Mutating a nanobody against oncomodulin-1

The starting design was a nanobody (VHH) modelled with all three CDRs against oncomodulin-1, a small calcium-binding protein. Every structure and outcome here, and so every statement about binding, was computed rather than measured.

Target sequence: MSITDVLSADDIAAALQECRDPDTFEPQKFFQTSGLSKMSANQVKDVFRFIDNDQSGYLDEEELKFFLQKFESGARELTESETKSLMAAADNDGDGKIGAEEFQEMVHS

Starting nanobody: EVQLVESGGGLVQTGDSLRLSCAASGSLSEILSMAWFRQAPGKQRELVARVYSSGSTRYADFAKVRFTISRDTAKQTVYLQMSSLRPEDTAVYYCAVRDINGRYWGQGTQVTVSS

The predicted pose of the binder on its target:
């Protein structure tokens, strides 16, 4: 089961190139370039379940540092600053966890 | 149960056009991508084109100029417009659909291009 069955490999490569340097990750730019922002709400939630590797129903801060690697295994880790910013942008209720709904809302914000 | 029904295949002459259709139905989650593959006798199945729910498309090199993939999301249907057909395009053409639960295949539709 490959993420490139559901997002174009070219779009993923372009999105990763835009943020290849540390501290250049911008979530909204990544979602636009990768094609995620063009998918329906339910489709985005389905992609979230695909990238939730342990099927816990959420991503926590420890998992978020590997966010880019969920799209390409060779991608860099997010910096601590990028990880905290991504969590803050998505974590609407402050519980330190991002669920499918919060992810979808962030993608479409 | 998921059903994929391909149609539009047939016997045509070199230079002709054909339009393939594939309608998906059954217990699918929202479709994440739809694709056409083909398999000629003695060869492995190969991707022809894919359309993603983002609207992006991908084509095999042999298809980039002569074939166009499109979809009708409301009908859960994918199309392949084939132009300038050649004898080497002769194959069984298969529809494939991807949702969160897996990839599903149709039964195939034969395309035969005579010289």
């Amino acid at each position: 089961m490959s993420i490139t069955d559901v997002l174009s490999a070219d779009d993923i490569a372009a999105a990763l190139q835009e943020c290849r340097d540390p501290d250049t990750f911008e979530p909204q730019k990544f979602f636009q370039t990768s094609g995620l922002s063009k998918m329906s709400a339910n489709q985005v939630k389905d992609v979230f379940r695909f990238i939730d590797n342990d099927q816990s129903g959420y991503l926590d801060e420890e998992e978020l540092k590997f966010f880019l690697q969920k799209f390409e295994s060779g991608a860099r880790e997010l910096t601590e600053s990028e990880t905290k910013s991504l969590m803050a942008a998505a974590d609407n209720d402050g519980d330190g966890k991002i669920g499918a709904e919060e992810f979808q809302e962030m993608v479409h914000s | 149960e998921v059903q994929l029904v391909e149609s539009g295949g047939g016997l045509v002459q070199t230079g002709d056009s054909l339009r393939l259709s594939c309608a998906a139905s059954g217990s699918l989650s929202e479709i994440l991508s739809m694709a056409w593959f083909r398999q000629a006798p003695g060869k492995q199945r190969e991707l022809v084109a894919r359309v993603y729910s983002s609207g992006s498309t991908r084509y095999a090199d042999f298809a980039k100029v002569r074939f166009t993939i499109s979809r009708d999301t409301a009908k859960q249907t994918v199309y392949l417009q084939m132009s300038s057909l050649r004898p080497e395009d002769t194959a069984v053409y298969y529809c494939a659909v991807r949702d969160i639960n897996g990839r599903y295949w149709g039964q195939g539709t034969q395309v035969t291009v005579s010289s």

Numbering runs sequentially along each chain, not by an antibody scheme. In CDR1, E30 hydrogen-bonded to the target's S40 and N42, I31 made a backbone hydrogen bond with its Q43, L32 lay against its V6, Q43 and D46, and S33 bonded to its D5 backbone. In CDR2, Y52 covered the target's D5 through S8 and bonded to its T4 backbone, S54 touched its G35, and S56 bonded to its D11. In CDR3, R98 rested on the target's M1, I100 met its D46 and F50, and R103 formed a salt bridge with its D5.

Each mutant was built on, and compared with, the best design up to that point, called the incumbent.

The first mutant, S33→E in CDR1, was a large predicted loss. Serine had bonded to the backbone of the target's D5, whereas the glutamate mutant could not be placed reliably. A longer, negative side chain probably fitted poorly so close to an aspartate. The starting design stayed.

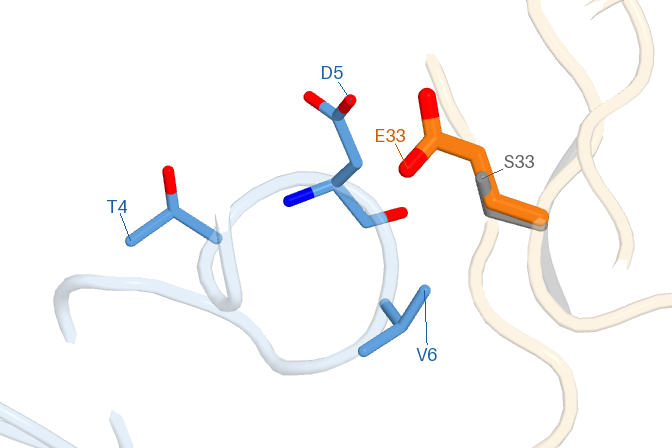
S33→E laid onto the earlier pose, with the old side chain gray, the new one orange, and target residues T4, D5 and V6 blue. Here and below, any dashes link polar atoms that lie close in one sampled model; some don't hold up in repeat predictions, and the text doesn't count them.

With R103→E in CDR3, the modelled interface improved greatly. The arginine's salt bridge to the target's D5 disappeared, and the glutamate made no lasting contact, so the contacts at this position did not explain the gain. The binder's R98 now paired with D5, which may have suited the loop better. This mutant became the incumbent.

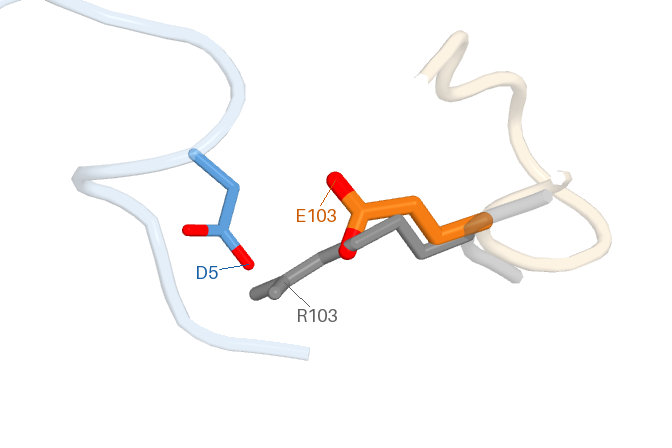
R103→E beside the target's D5.

R98→N, also in CDR3, was expected to hurt. Asparagine kept the contact with the target's M1 but lost the salt bridge to D5, and the binder's E103 now sat near that aspartate. In this background, the arginine may have been buffering the two negative charges. R98 was retained.

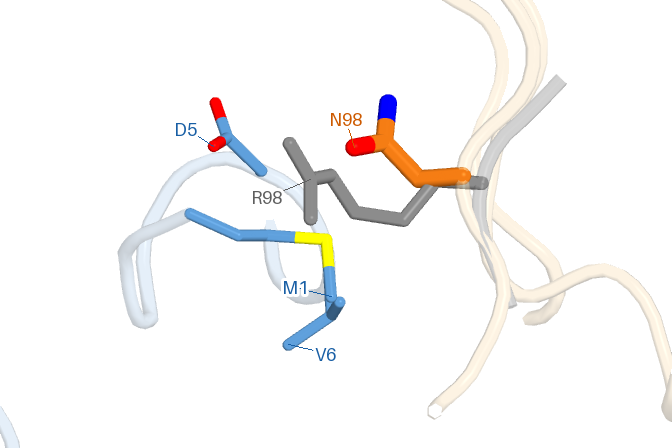
R98→N with the target's M1, D5 and V6.

Pairing S56→R with R58→K in CDR2 made the modelled interface deteriorate sharply. S56 had hydrogen-bonded to the target's D11 and R58 had only grazed its A9; the mutant had no dependable placement. Arginine might look like a natural partner for D11, but it may have been too long for a spot that serine already reached. The two effects could not be separated, and neither mutation was kept.

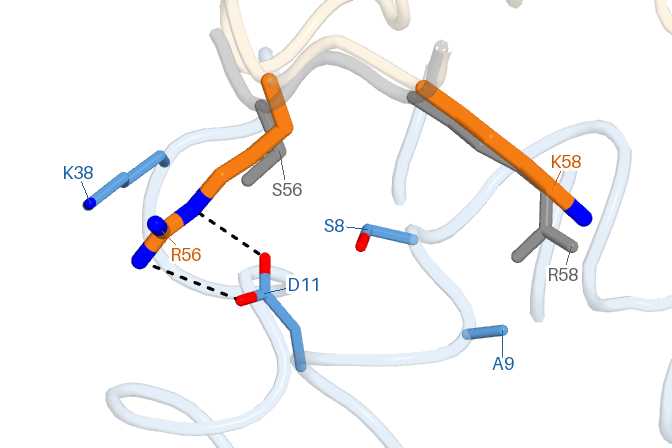
S56→R and R58→K near the target's S8, A9, D11 and K38.

The combination of S33→G, S54→I and R58→K gave a large predicted loss. Its position on the target was uncertain. Glycine removed the hydroxyl available to the target's D5 backbone, isoleucine added branched bulk where serine had met the target's G35, and lysine altered a marginal contact with its A9. Either serine replacement could plausibly have done the damage, and the incumbent held.

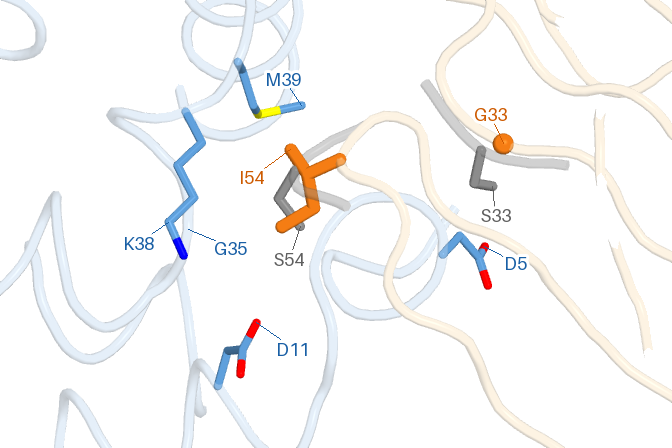
S54→I and S33→G with the target's D5, D11, G35, K38 and M39.

E30→D in CDR1 together with R50→F in CDR2 was expected to hurt badly. E30 had bonded to the target's S40 and N42, R50 had just brushed its D5, and no convincing complex emerged after the change. Aspartate keeps the charge but may have fallen short of those partners, while phenylalanine offers little to a carboxylate. Both were discarded, with the blame unresolved.

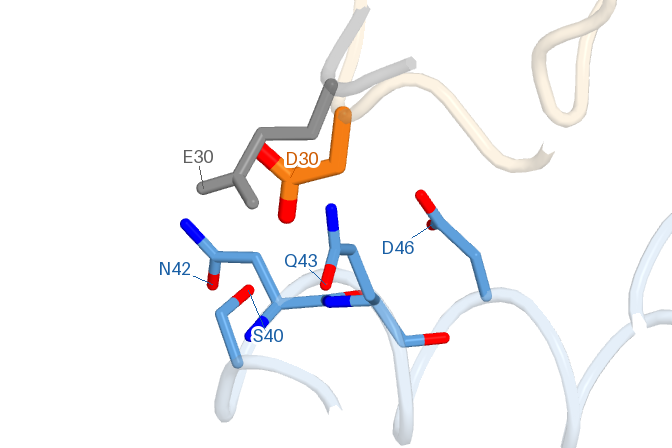
E30→D laid onto the earlier pose, with the target's S40, N42, Q43 and D46.

Under E30→Y and R98→L, the modelled interface deteriorated severely. The prediction did not settle on a binding arrangement. Tyrosine replaced the carboxylate that had engaged the target's S40 and N42, and leucine, though a reasonable neighbor for the target's M1, could not continue the salt bridge to its D5. Either loss may have mattered, and the pair was dropped.

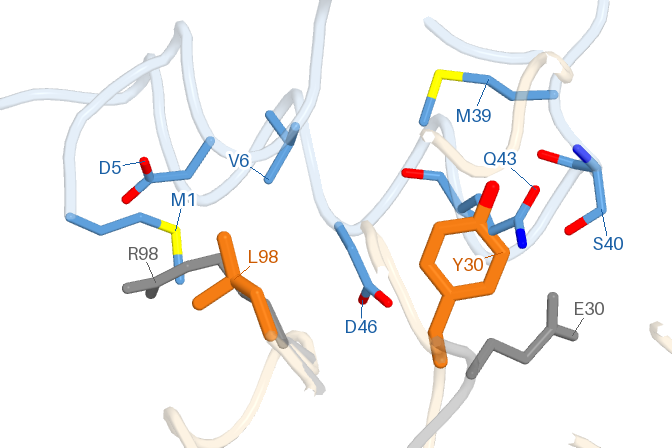
E30→Y and R98→L laid onto the earlier pose, with the target's M1, D5, V6, M39, S40, Q43 and D46.

A mutant carrying Y52→F, R58→K and D99→Y was a predicted gain. Phenylalanine gave up the hydrogen bond to the target's T4 backbone but still covered D5 through S8, suggesting that the ring mattered more than the hydroxyl. K58 lost the faint contact with the target's A9, and binder position 99 had no consistent partner before or after. Removing an acid near an acidic patch may have helped, but no single mutation could be credited. All three entered the incumbent.

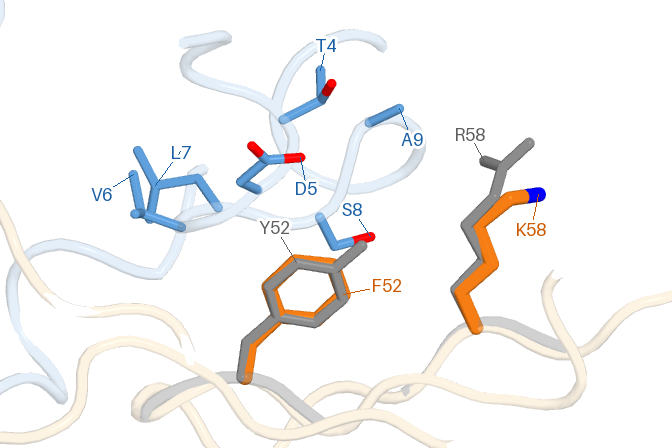
Y52→F and R58→K with the target's T4 through A9.

L32→I in CDR1 was expected to hurt a great deal. Leucine had nestled against the target's V6, Q43 and D46, while the isoleucine mutant could not be positioned with confidence. The two side chains are equally large and both hydrophobic, so shape was the likely cause: isoleucine branches closer to the backbone. L32 stayed.

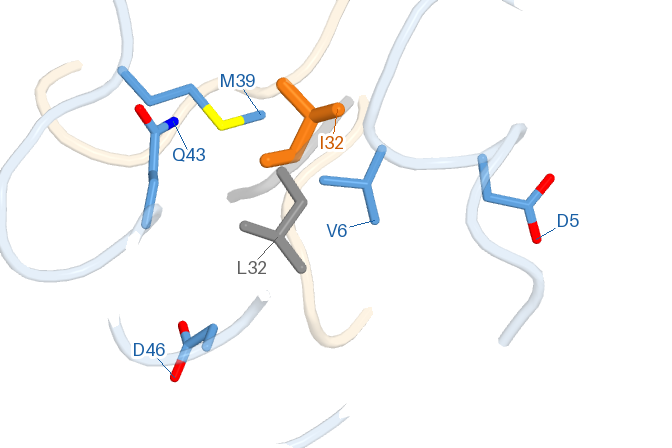
L32→I among the target's D5, V6, M39, Q43 and D46.

R50→F with the reversion F52→Y produced a large predicted loss. R50 had been at the fringe of the target's D5 and F52 across D5 through S8, but the mutant's placement was unreliable. Tyrosine had been accommodated in earlier designs, and R50→F had now appeared in two poor mutants. That cast suspicion on the phenylalanine at 50 without isolating it. The incumbent was unchanged.

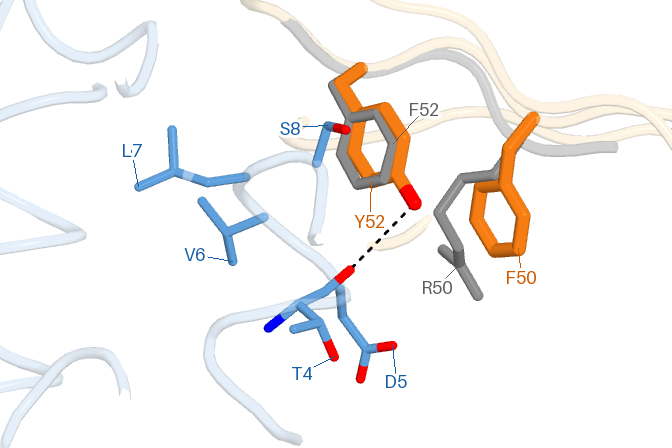
F52→Y and R50→F with the target's T4 through S8.

When F52→L was tried alone, the modelled interface deteriorated greatly. The ring's contact with the target's D5 through S8 gave way to an ill-defined complex. Hydrophobicity alone was apparently not enough, and a flat aromatic face probably covered this stretch better than a branched side chain could. F52 was kept.

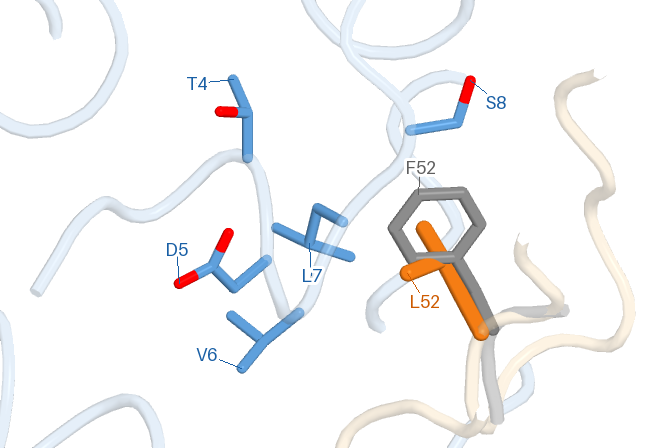
F52→L laid onto the earlier pose, with the target's T4 through S8.

Next came R98→N with N101→S in CDR3, and the modelled interface improved. As before, asparagine stayed on the target's M1 and surrendered the salt bridge to D5, while neither residue at binder position 101 held a target contact. R98→N alone had been a predicted loss, so the difference could have come from S101 or from the three mutations adopted in between. Both were carried forward. In this new incumbent the binder's R50 formed a salt bridge with D5, perhaps making R98 dispensable.

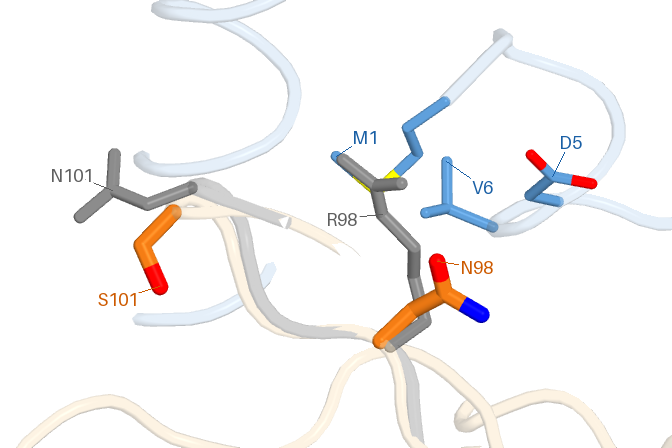
R98→N and N101→S with the target's M1, D5 and V6.

S56→K plus N98→D was expected to hurt considerably. The serine had bonded to the target's D11 and the asparagine had touched its M1; afterwards there was no trustworthy pose. Lysine, like arginine earlier, may have been too long at 56, and aspartate brought another negative charge toward the target's D5. Neither explanation was tested alone, and both mutations were rejected.

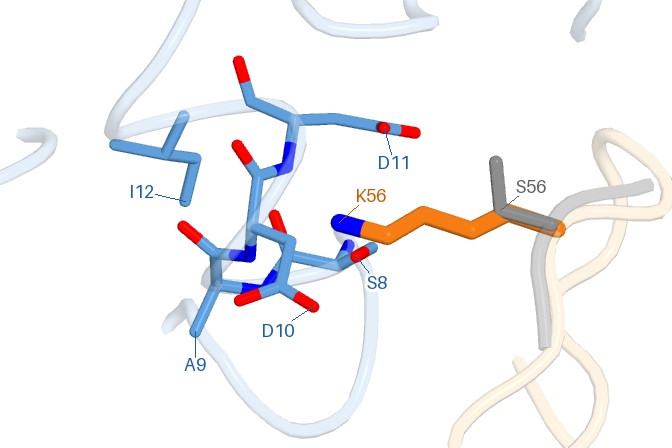
S56→K laid onto the earlier pose, with the target's S8 through I12.

A large predicted loss followed from R50→K, S53→Y and I100→R. This mutant also lacked a credible placement. Lysine changed the geometry available for the salt bridge to the target's D5, tyrosine added bulk where serine had touched its M39, and arginine replaced a hydrophobic side chain against its D46 and F50. Any attraction to D46 apparently did not compensate for the combined changes. None was adopted.

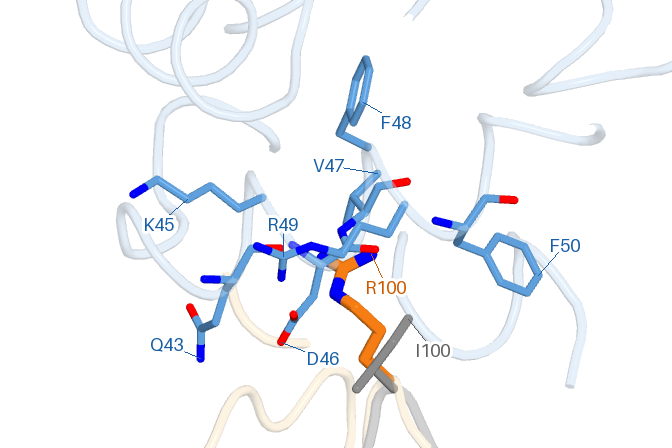
I100→R laid onto the earlier pose, with the target's Q43 and K45 through F50.

With E30→S and I31→V in CDR1, the modelled interface deteriorated markedly. Serine bonded to the target's D46 in place of glutamate's contacts with S40, N42 and Q43, and the binder's L32 lost touch with D46. Valine preserved the backbone hydrogen bond to the target's Q43. The shortened side chain at 30 was therefore the likelier cause, though it was not isolated. The incumbent remained.

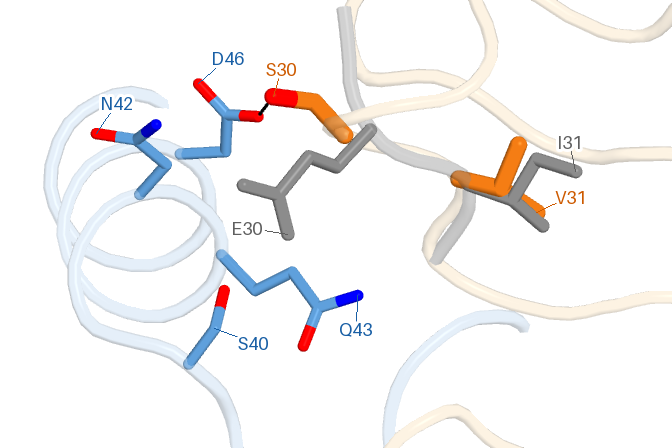
E30→S and I31→V with the target's S40, N42, Q43 and D46.

F52→N combined with I100→F was a heavy predicted loss. The contacts of F52 with the target's D5 through S8, and of I100 with its D46 and F50, could no longer be modelled reliably. Losing the ring at 52 was a plausible cause, given the leucine result, so little could be concluded about phenylalanine at 100. Both were set aside.

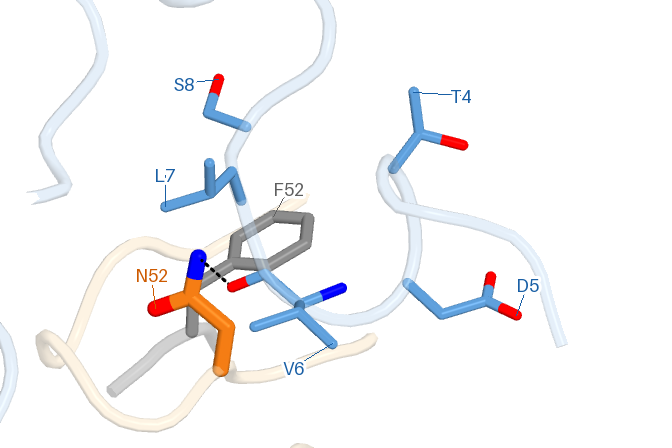
F52→N laid against the target's T4 through S8.

The pair F52→L and S56→A was expected to hurt substantially. No clear binding arrangement survived. Leucine again removed the ring from the target's D5 through S8, and alanine could not make serine's hydrogen bond to its D11. Since F52→L alone had been a large predicted loss, the cost of S56→A remained unknown. Neither was kept.

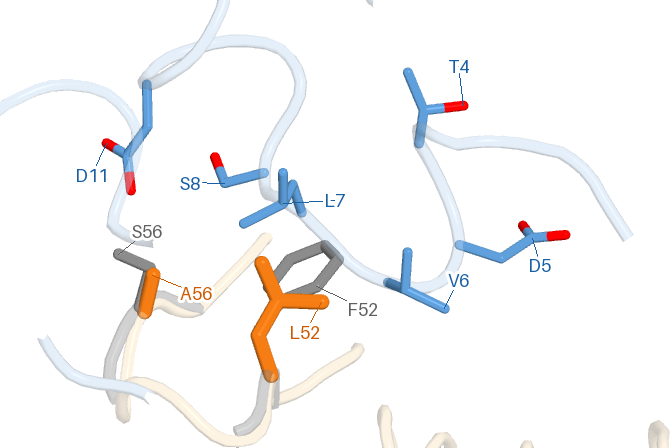
F52→L and S56→A laid onto the earlier pose, with the target's T4 through S8 and D11.

The best design overall carried Y52→F, R58→K, R98→N, D99→Y, N101→S and R103→E. It was a large predicted gain over the start, and its interface was modelled with confidence.

Final nanobody: EVQLVESGGGLVQTGDSLRLSCAASGSLSEILSMAWFRQAPGKQRELVARVFSSGSTKYADFAKVRFTISRDTAKQTVYLQMSSLRPEDTAVYYCAVNYISGEYWGQGTQVTVSS

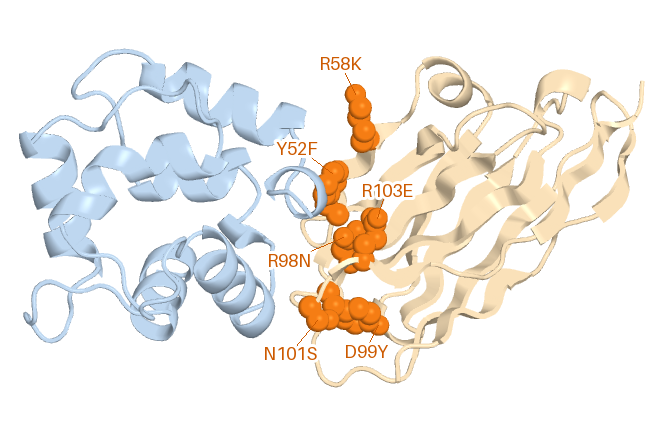
The whole final complex, with the target pale blue, the binder pale orange, and side chains that differ from the start shown as orange spheres.

Against this target, the predictions favored a binder that joined the N-terminal stretch to the helix around the target's Q43 and D46. The clearest preferences in the binder were leucine over isoleucine at 32, an aromatic ring at 52 across the target's D5 through S8, and serine over glutamate at 33. With less certainty, because they were only changed in combinations, the predictions favored keeping E30 for the target's S40 and N42, small serines at 53, 54 and 56, and hydrophobic I100 against the target's F50.

Around the target's D5, the favored designs had one arginine making the salt bridge, ultimately the binder's R50, with asparagine at 98 touching the target's M1. Glutamate was preferred to arginine at binder position 103, even though it ended up near D5. The things to avoid, by these predictions, were losing the ring at 52, reshaping the close CDR1 contacts, and assuming that a long basic side chain would help simply because a target aspartate lay nearby.